# Shaping a minibinder against a translation initiation inhibitor

The target is a translation initiation inhibitor from leotiomyceta.

Target sequence: MSHLQYKSYPGFGEWNFENFHYSSAVRIAPGEQIQISGQGGWTRDDGKVKENLAEEFAQAFENVNYTIKYAGGKGMSAVYKLAVYYAPVTEEALNETVVNLRKWFPDHRPLLTAIGVEKLAAPGMRFEIEAWAHVE

Starting binder sequence: GKREEALFEEVLALNKRVTKYVEETMDRKVIELDFRLSYRIMQYVFEYRGKDGAEEAAEKLLKLAEEIEKEAREVAEEVLAR

This is the structural model for those sequences.
Amino acid sequence: MSHLQYKSYPGFGEWNFENFHYSSAVRIAPGEQIQISGQGGWTRDDGKVKENLAEEFAQAFENVNYTIKYAGGKGMSAVYKLAVYYAPVTEEALNETVVNLRKWFPDHRPLLTAIGVEKLAAPGMRFEIEAWAHVE
Amino acid sequence: GKREEALFEEVLALNKRVTKYVEETMDRKVIELDFRLSYRIMQYVFEYRGKDGAEEAAEKLLKLAEEIEKEAREVAEEVLAR
Repeated sequence: MSHLQYKSYPGFGEWNFENFHYSSAVRIAPGEQIQISGQGGWTRDDGKVKENLAEEFAQAFENVNYTIKYAGGKGMSAVYKLAVYYAPVTEEALNETVVNLRKWFPDHRPLLTAIGVEKLAAPGMRFEIEAWAHVE
Repeated sequence: GKREEALFEEVLALNKRVTKYVEETMDRKVIELDFRLSYRIMQYVFEYRGKDGAEEAAEKLLKLAEEIEKEAREVAEEVLAR
């Protein structure tokens, strides 16, 4: 991560960094990028969405890691930004997000946008992740 | 007031201790406890701080923070003993 500089502004920015595991901004050195299509909590073989909410969230994060590696990247360690979408936003959904952020990002804290939407594209989906990664 | 501020400062100190247990263990249960406390702190700040009933809300928040810190500490000690 020598060229990625994460910043969190004082006050609420630092509080989010410490308590919700995401940074306010990142400076990115020149280099190749990997962007992926949104990933839901589906089994990759057949597209079935996990019925258990915690399993759906865990599977979505695993799918992000898989997809970045499939594209030739290093996986989650290279992710600098996430956008997450909930249908709906609940305390449980927010909790599962932070659990997975801390699990997948032990050595850095990516950017995060988290938004509630009315519905996601496939039946049964409660969660979807967009991710942006660097190649270094 | 002064009492409300003092109670909230104690809550924040307990929050920092729980977050340290997260950093030391990366244990799912400790992370869940940390999130629950952080979320309730945010609710207190947005909904109660500086308003009617704020001191009573801060007292309830402190009791919750003490319970969470105790539980998180016990889980973290068990995890680190493995």

Every structure and outcome here is computed by a prediction model rather than measured in an assay.

## The middle of helix 2

Trial 1 makes the substitution Y39Q in the starting binder, which serves as the baseline. Y39, on helix 2, rests against target E91 and L94. The variant comes out behind in the prediction. Glutamine finds no lasting contact, which suggests that the broad aromatic ring covers this patch better than a flexible amide.

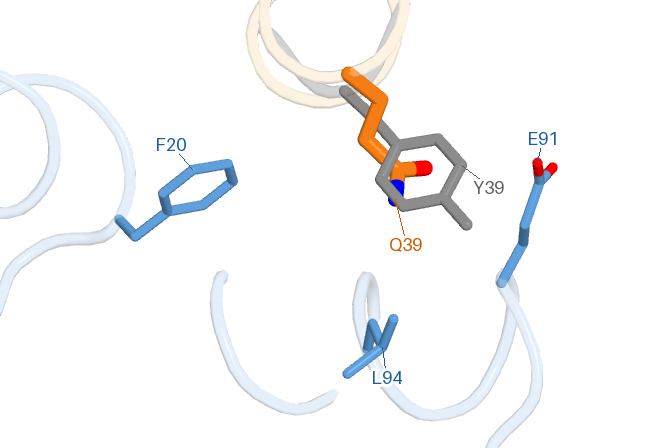
Y39Q near target F20, E91 and L94, with the old side chain in gray, the new one in orange and target residues in blue. The close-ups each come from a single predicted structure, whose polar contacts are dashed; the discussion ignores those that don't recur across predictions.

Trial 2 combines I31A and S38H on helix 2. Binder I31 lies against target V99 and R102, while binder S38 touches target N19 and F20 and hydrogen-bonds to N19. The pair is predicted to be damaging. H38 bonds to both the side chain and backbone of N19, but A31 only grazes target N95 and V99, and binder R40 loses its salt bridge to target E91. Reduced nonpolar bulk at position 31 is a plausible cause, though it is not isolated.

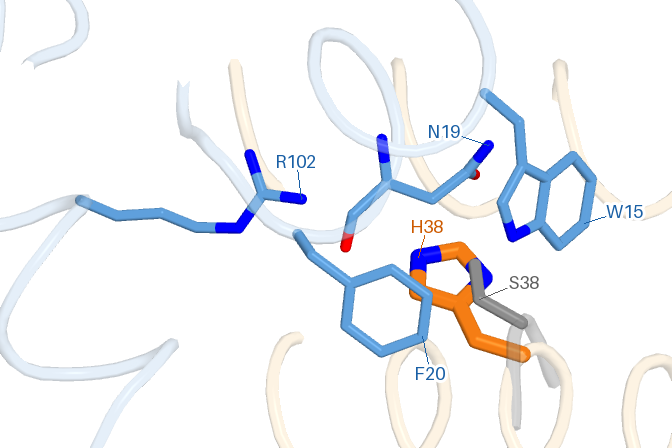
S38H beside target W15, N19, F20 and R102.

In trial 3, S38A removes the hydroxyl that bonds to target N19, and R40K replaces the arginine paired with target E91. The prediction is essentially unchanged, so the baseline stands. A38 nestles against target W15, N19 and F20, while K40 has no regular partner. Neither polar contact appears essential.

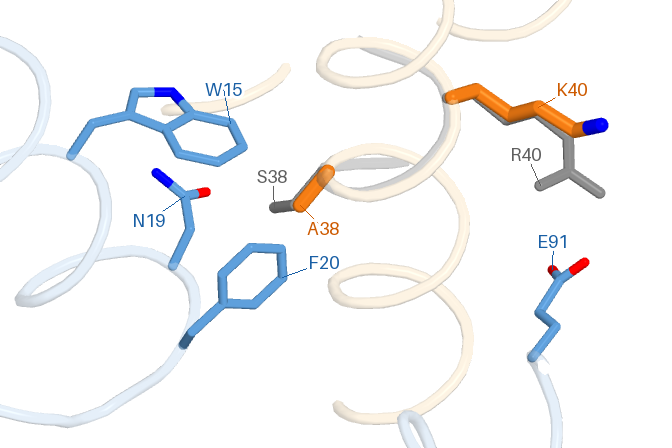
S38A and R40K with target W15, N19, F20 and E91.

Trial 4 introduces R28S and F35Q. Binder R28, early in helix 2, forms a salt bridge with target E96 and leans on V99. Binder F35 sits among target F20, L94, N95 and V98. This variant falls far behind in the prediction. It cannot be placed reliably on the target, so there are no new contacts to interpret, and either substitution could be responsible.

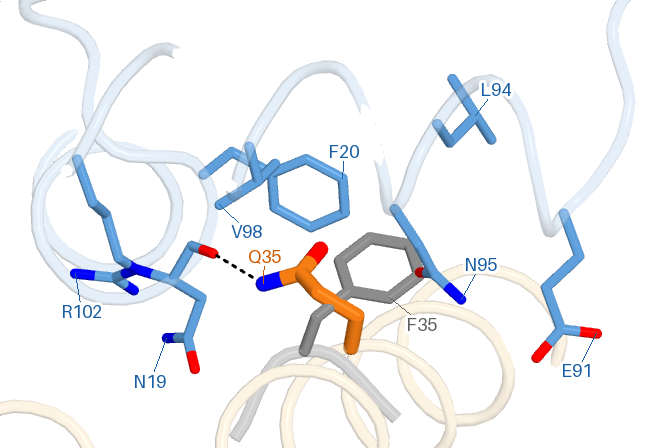
F35Q and the target patch around F20, L94, N95 and V98.

Trial 5 changes that same phenylalanine alone, with F35D. The substitution is predicted to be severely damaging. D35 hydrogen-bonds to target N95 and touches V98, but no longer reaches F20 or L94, and binder Y39 and R40 both lose target E91. New hydrogen bonds from helix 1 do not compensate. A small, charged side chain probably leaves this largely hydrophobic patch underfilled and is costly to withdraw from water.

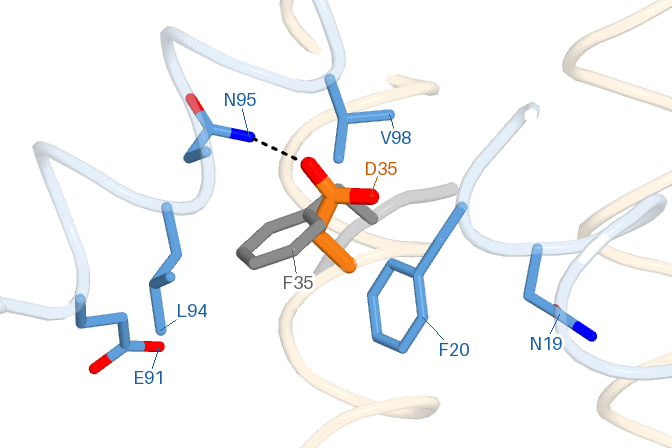
F35D amid target F20, E91, L94, N95 and V98.

## The loop and the ends of helix 2

Trial 6 tests M26N in the binder's loop, where methionine lies against target R102. It is predicted to be tolerated, and the baseline stays. N26 only brushes R102, so the closer contact seems to contribute little.

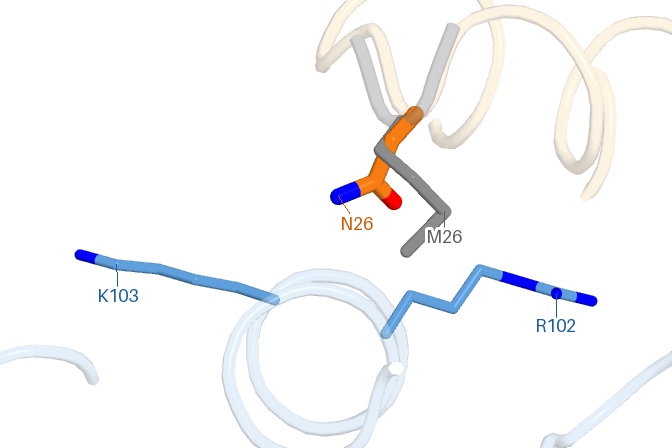
M26N next to target R102 and K103.

Trial 7 pairs E32D with V45M on helix 2. Binder E32 sits near the like charge of target E96, and binder V45 has no consistent target contact. The variant comes out ahead in the prediction and becomes the baseline. The shorter D32 hydrogen-bonds to target N95, the longer M45 reaches target F12 and W15, and binder E23 gains a salt bridge to target R109, although it also approaches the negative E18. Less repulsion at position 32 and more hydrophobic coverage at 45 could each help, but their shares are unknown.

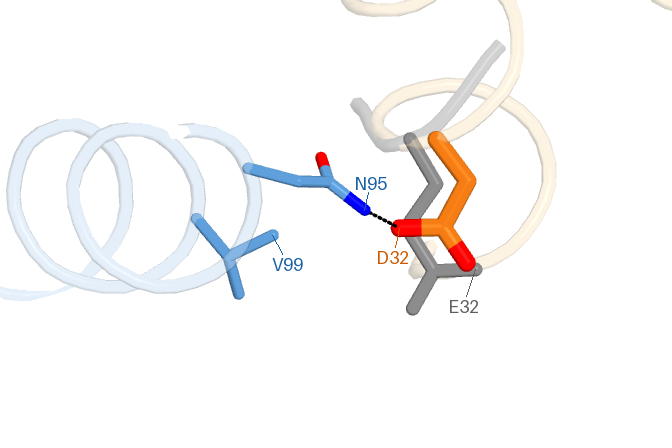
E32D with target N95 and V99.

Trial 8 applies R28P to the arginine that engages target E96 and V99. The prediction puts it far behind the baseline. Proline keeps neither contact. Their loss is a likely cause, although proline also constrains the backbone and may disturb the start of the helix.

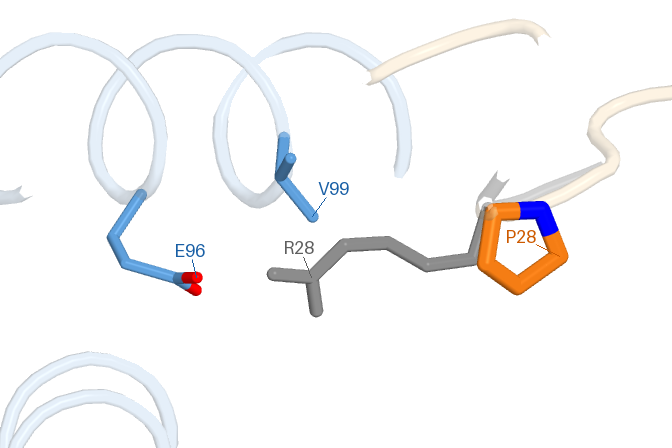
R28P opposite target E96 and V99.

## The surface around target N19 and F20

Trial 9 makes N15Y and Y39N. Binder N15, on helix 1, hydrogen-bonds to target N19, and binder Y39 covers target E91 and L94. Together they are predicted to be highly damaging, and no dependable bound arrangement emerges. Losing the ring at position 39 probably contributes, as in trial 1, while the effect of added bulk at 15 remains unresolved.

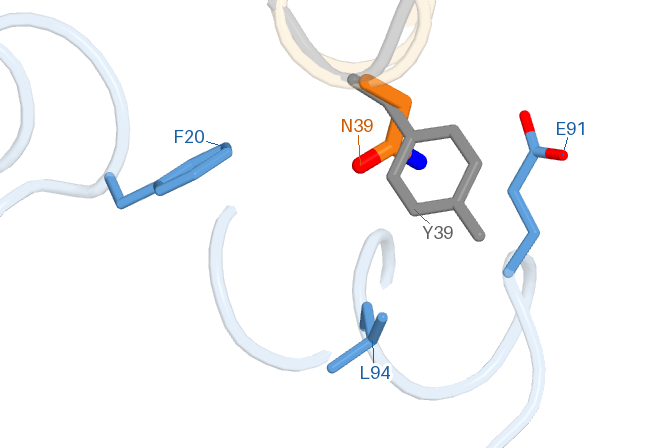
Y39N, with the variant laid onto the earlier design's pose, near target F20, E91 and L94.

In trial 10, D34N neutralizes a helix 2 aspartate that forms a salt bridge with target R102. The substitution is predicted to be advantageous and is carried forward. N34 hydrogen-bonds to both target N19 and R102. Binder T19 now touches target E18 and bonds to target N19, and binder E23 is no longer close to E18. An amide can donate as well as accept hydrogen bonds, which may suit this spot better than a charge.

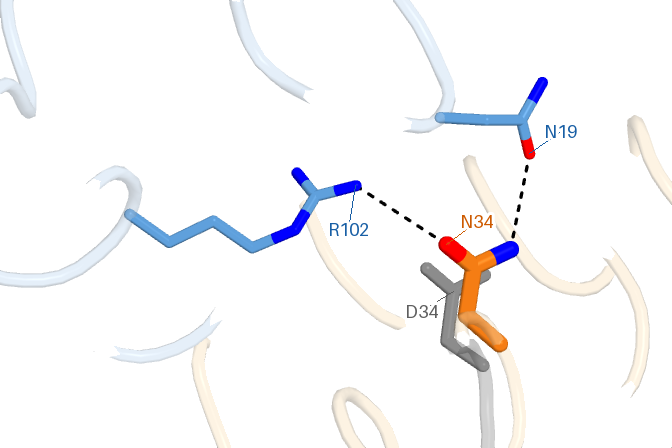
D34N with target N19 and R102.

Trial 11 brings together R28I, F35L and R36K on helix 2. Binder R28 engages target E96 and V99, F35 fills the patch around target F20 and L94, and R36 skims target E91. The variant lands far behind in the prediction. I28 and K36 make no stable contact, and L35 retains target F20, N95 and V98 but loses E91 and L94. Binder N34 and R40 also lose their links to target R102 and E91, respectively. Hydrophobic character alone may be insufficient at 28 or 35, but the trial cannot separate the substitutions.

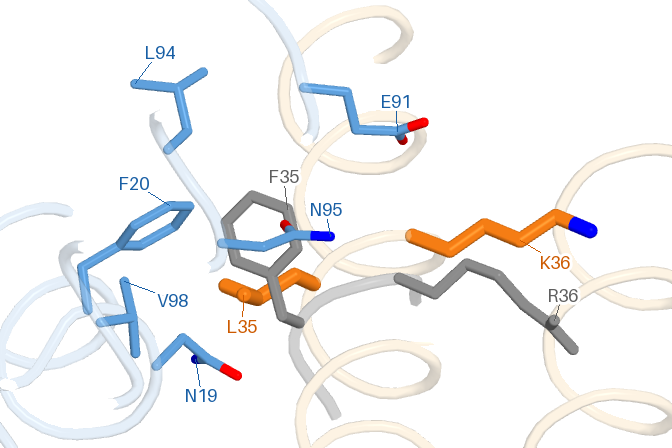
F35L and R36K near target F20, E91, L94, N95 and V98.

Trial 12 combines T19V, M26N and M42I. Binder T19, on helix 1, contacts target E18 and N19; M26, in the loop, meets target R102; and M42, on helix 2, touches target F20. The combination comes out ahead in the prediction, and all three enter the baseline. V19 and N26 make only glancing contacts, whereas I42 fits against target F12, W15 and F20. Target R102 trades its hydrogen bond with binder N34 for a salt bridge with binder E23. The branched isoleucine may fit the aromatic cluster better, though no trial tests it alone.

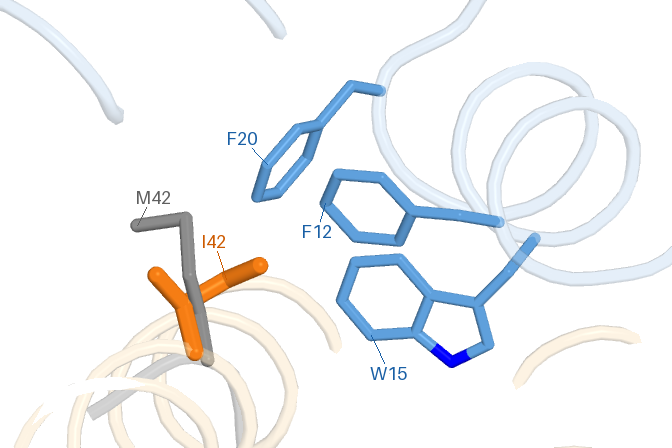
M42I beside target F12, W15 and F20.

## Contacts from target E91 to R102

Trial 13 tests V22N and R40K. Binder V22, on helix 1, rests on target R102, and binder R40 pairs with target E91. The variant finishes level in the prediction and is not kept. N22 stays against R102 and adds a backbone hydrogen bond, binder N26 also bonds to R102, and K40 loses E91. The new bonds may do little more than replace bonds to water.

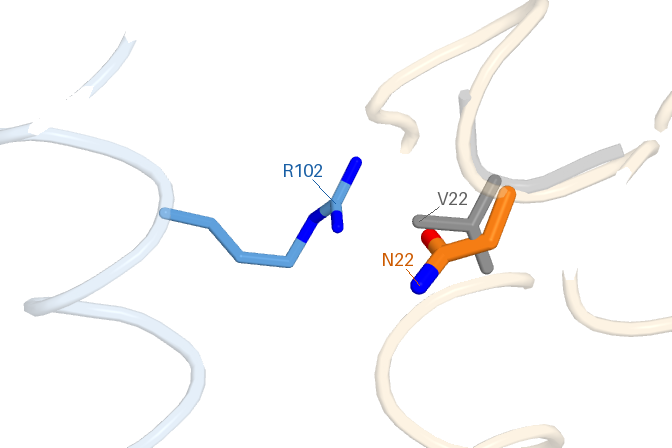
V22N alongside target R102.

Trial 14 alters only the partner of target E91, with R40H. This is predicted to be tolerated, leaving the baseline in place. H40 has no persistent target contact, and binder S38 sits less closely against target N19. Together with the lysine variants, the result suggests that this salt bridge is dispensable.

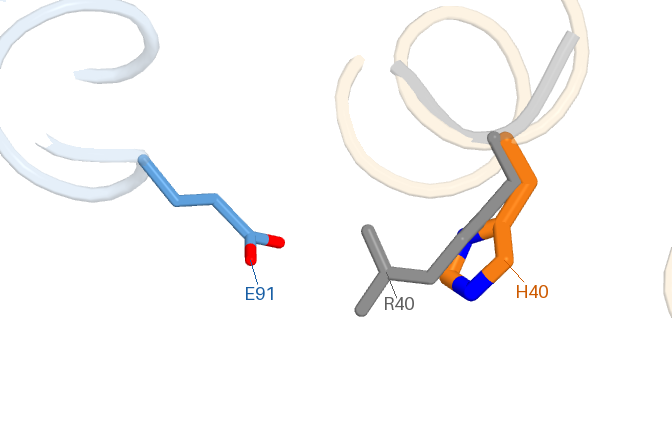
R40H near target E91.

Trial 15 makes V22L, F35N and I42F. Binder V22 touches target R102, F35 occupies the patch around target L94, and I42 meets target F12, W15 and F20. In the prediction, the variant comes out behind. L22 and F42 keep their predecessors' partners. N35 bonds to target N95 and touches V98 but gives up F20, E91 and L94, and binder E23, I31 and D32 also lose contacts. Given F35D, the missing ring at 35 is the likeliest cause, though the other substitutions may contribute.

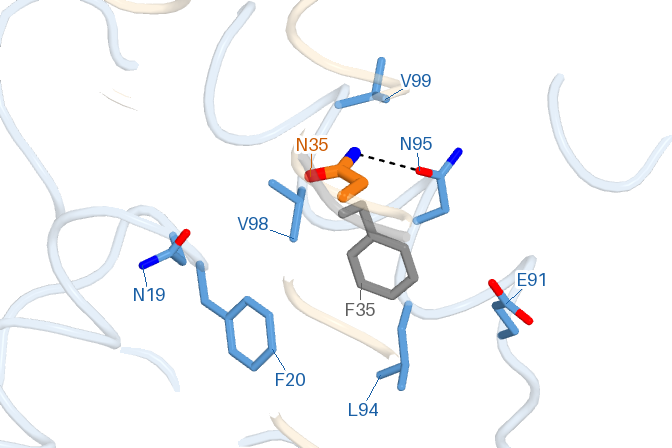
F35N among target F20, E91, L94, N95 and V98.

## Positions facing target E18 and N19

In trial 16, K16A removes a helix 1 lysine that forms a salt bridge with target E18. The prediction hardly moves, and the baseline is retained. A16 makes no sustained contact, so this charge pair probably adds little, as is common for salt bridges exposed to water.

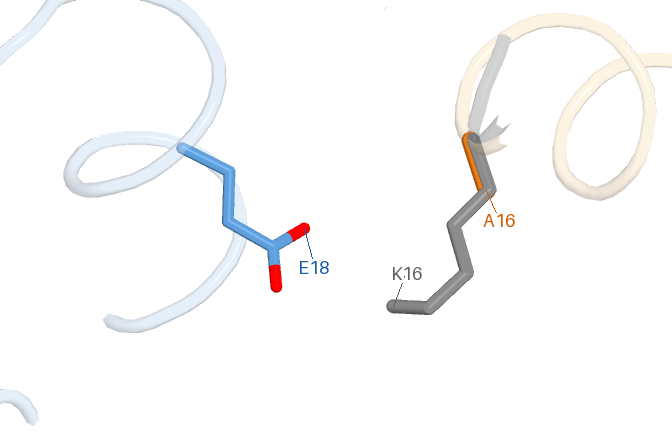
K16A opposite target E18.

Trial 17 replaces the same partner of target E18 with another positive residue, through K16R. It draws level with the baseline in the prediction and is not adopted. R16 does not maintain the salt bridge, which again suggests that little depends on it.

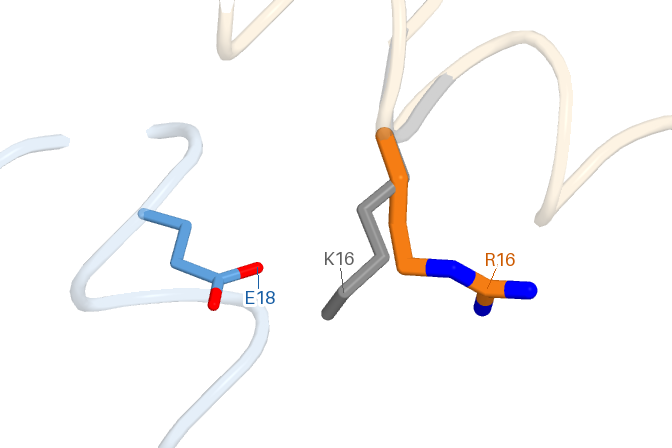
K16R opposite target E18.

Trial 18 pairs V19S with I31W. Binder V19 lightly touches target E18 and N19, and binder I31 lies against target V99 and R102. The pair is predicted to be tolerated, and the baseline holds. S19 remains peripheral, while W31 keeps the isoleucine's partners and extends to target K103. Binder E23 loses its bridge to target R102, and binder S38 loosens against target N19. Position 31 seems to have room for more bulk, with gains and losses perhaps cancelling.

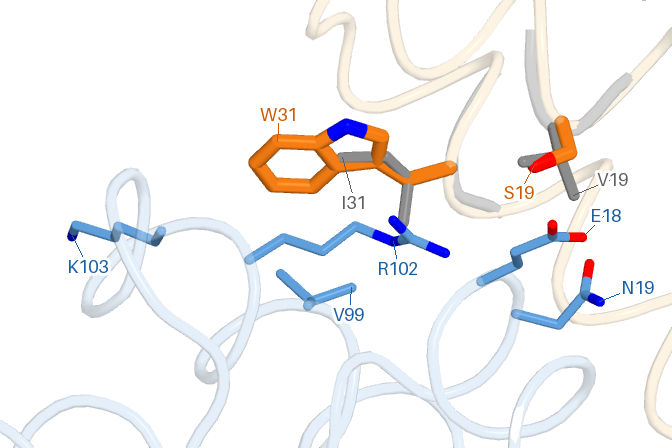
I31W and V19S with target E18, N19, V99, R102 and K103.

Trial 19 makes S38M, where serine touches target W15, N19 and F20 and hydrogen-bonds to N19. The variant comes out neither ahead nor behind in the prediction and is set aside. M38 touches the same residues without the hydrogen bond, while binder F35 and I42 lose target F20 and binder Y39 loses target L94. The larger side chain may supply some packing at its neighbors' expense.

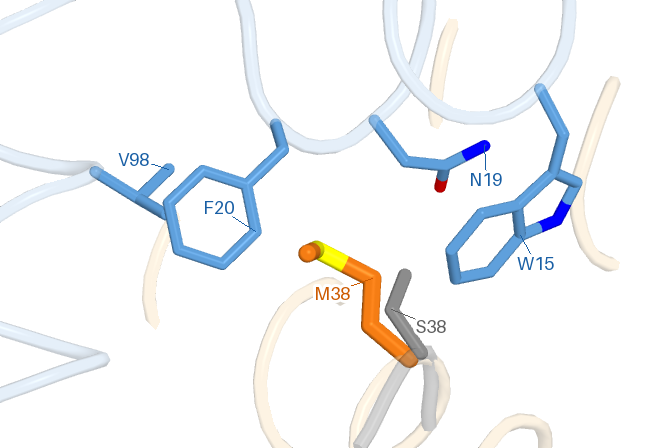
S38M near target W15, N19, F20 and V98.

## The whole interface

The best design is the baseline from trial 12, which carries T19V, M26N, E32D, D34N, M42I and V45M. It comes out far ahead of the starting binder in the prediction, and its interface is modelled with confidence.

Final binder sequence: GKREEALFEEVLALNKRVVKYVEETNDRKVIDLNFRLSYRIIQYMFEYRGKDGAEEAAEKLLKLAEEIEKEAREVAEEVLAR

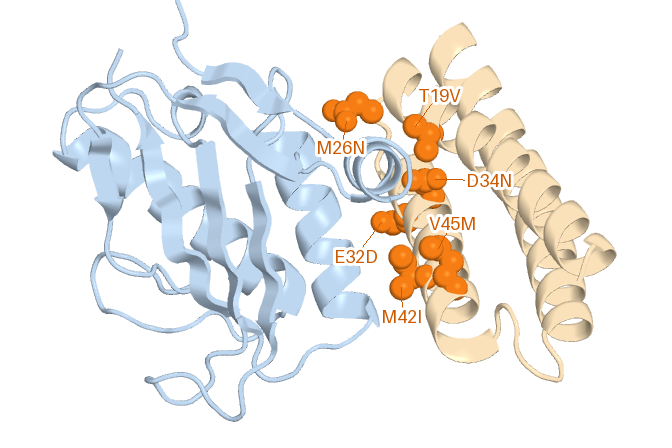
The final complex, with the target in pale blue, the binder in pale orange and side chains that differ from the start as orange spheres.

The predictions favor an interface carried by binder helix 2. The clearest preferences are aromatic rings at 35 and 39, covering the target surface around F20, L94 and V98, and arginine at 28, reaching target E96 and V99. At binder position 34, a neutral amide between target N19 and R102 is preferred to aspartate.

With less certainty, because the substitutions come in combination, they favor a sizeable hydrophobic residue at binder position 31, the shorter acid at 32 beside target N95, and isoleucine at 42 and methionine at 45 against the target's aromatic cluster. Binder positions 16, 26 and 40 are permissive, and 38 accepts serine, alanine or methionine.

The changes to avoid are polar or charged replacements for the binder's rings at 35 and 39, proline at 28 and probably any loss of that arginine, and probably shrinking position 31. In these predictions, an added hydrogen bond does not make up for lost packing at the center of the interface.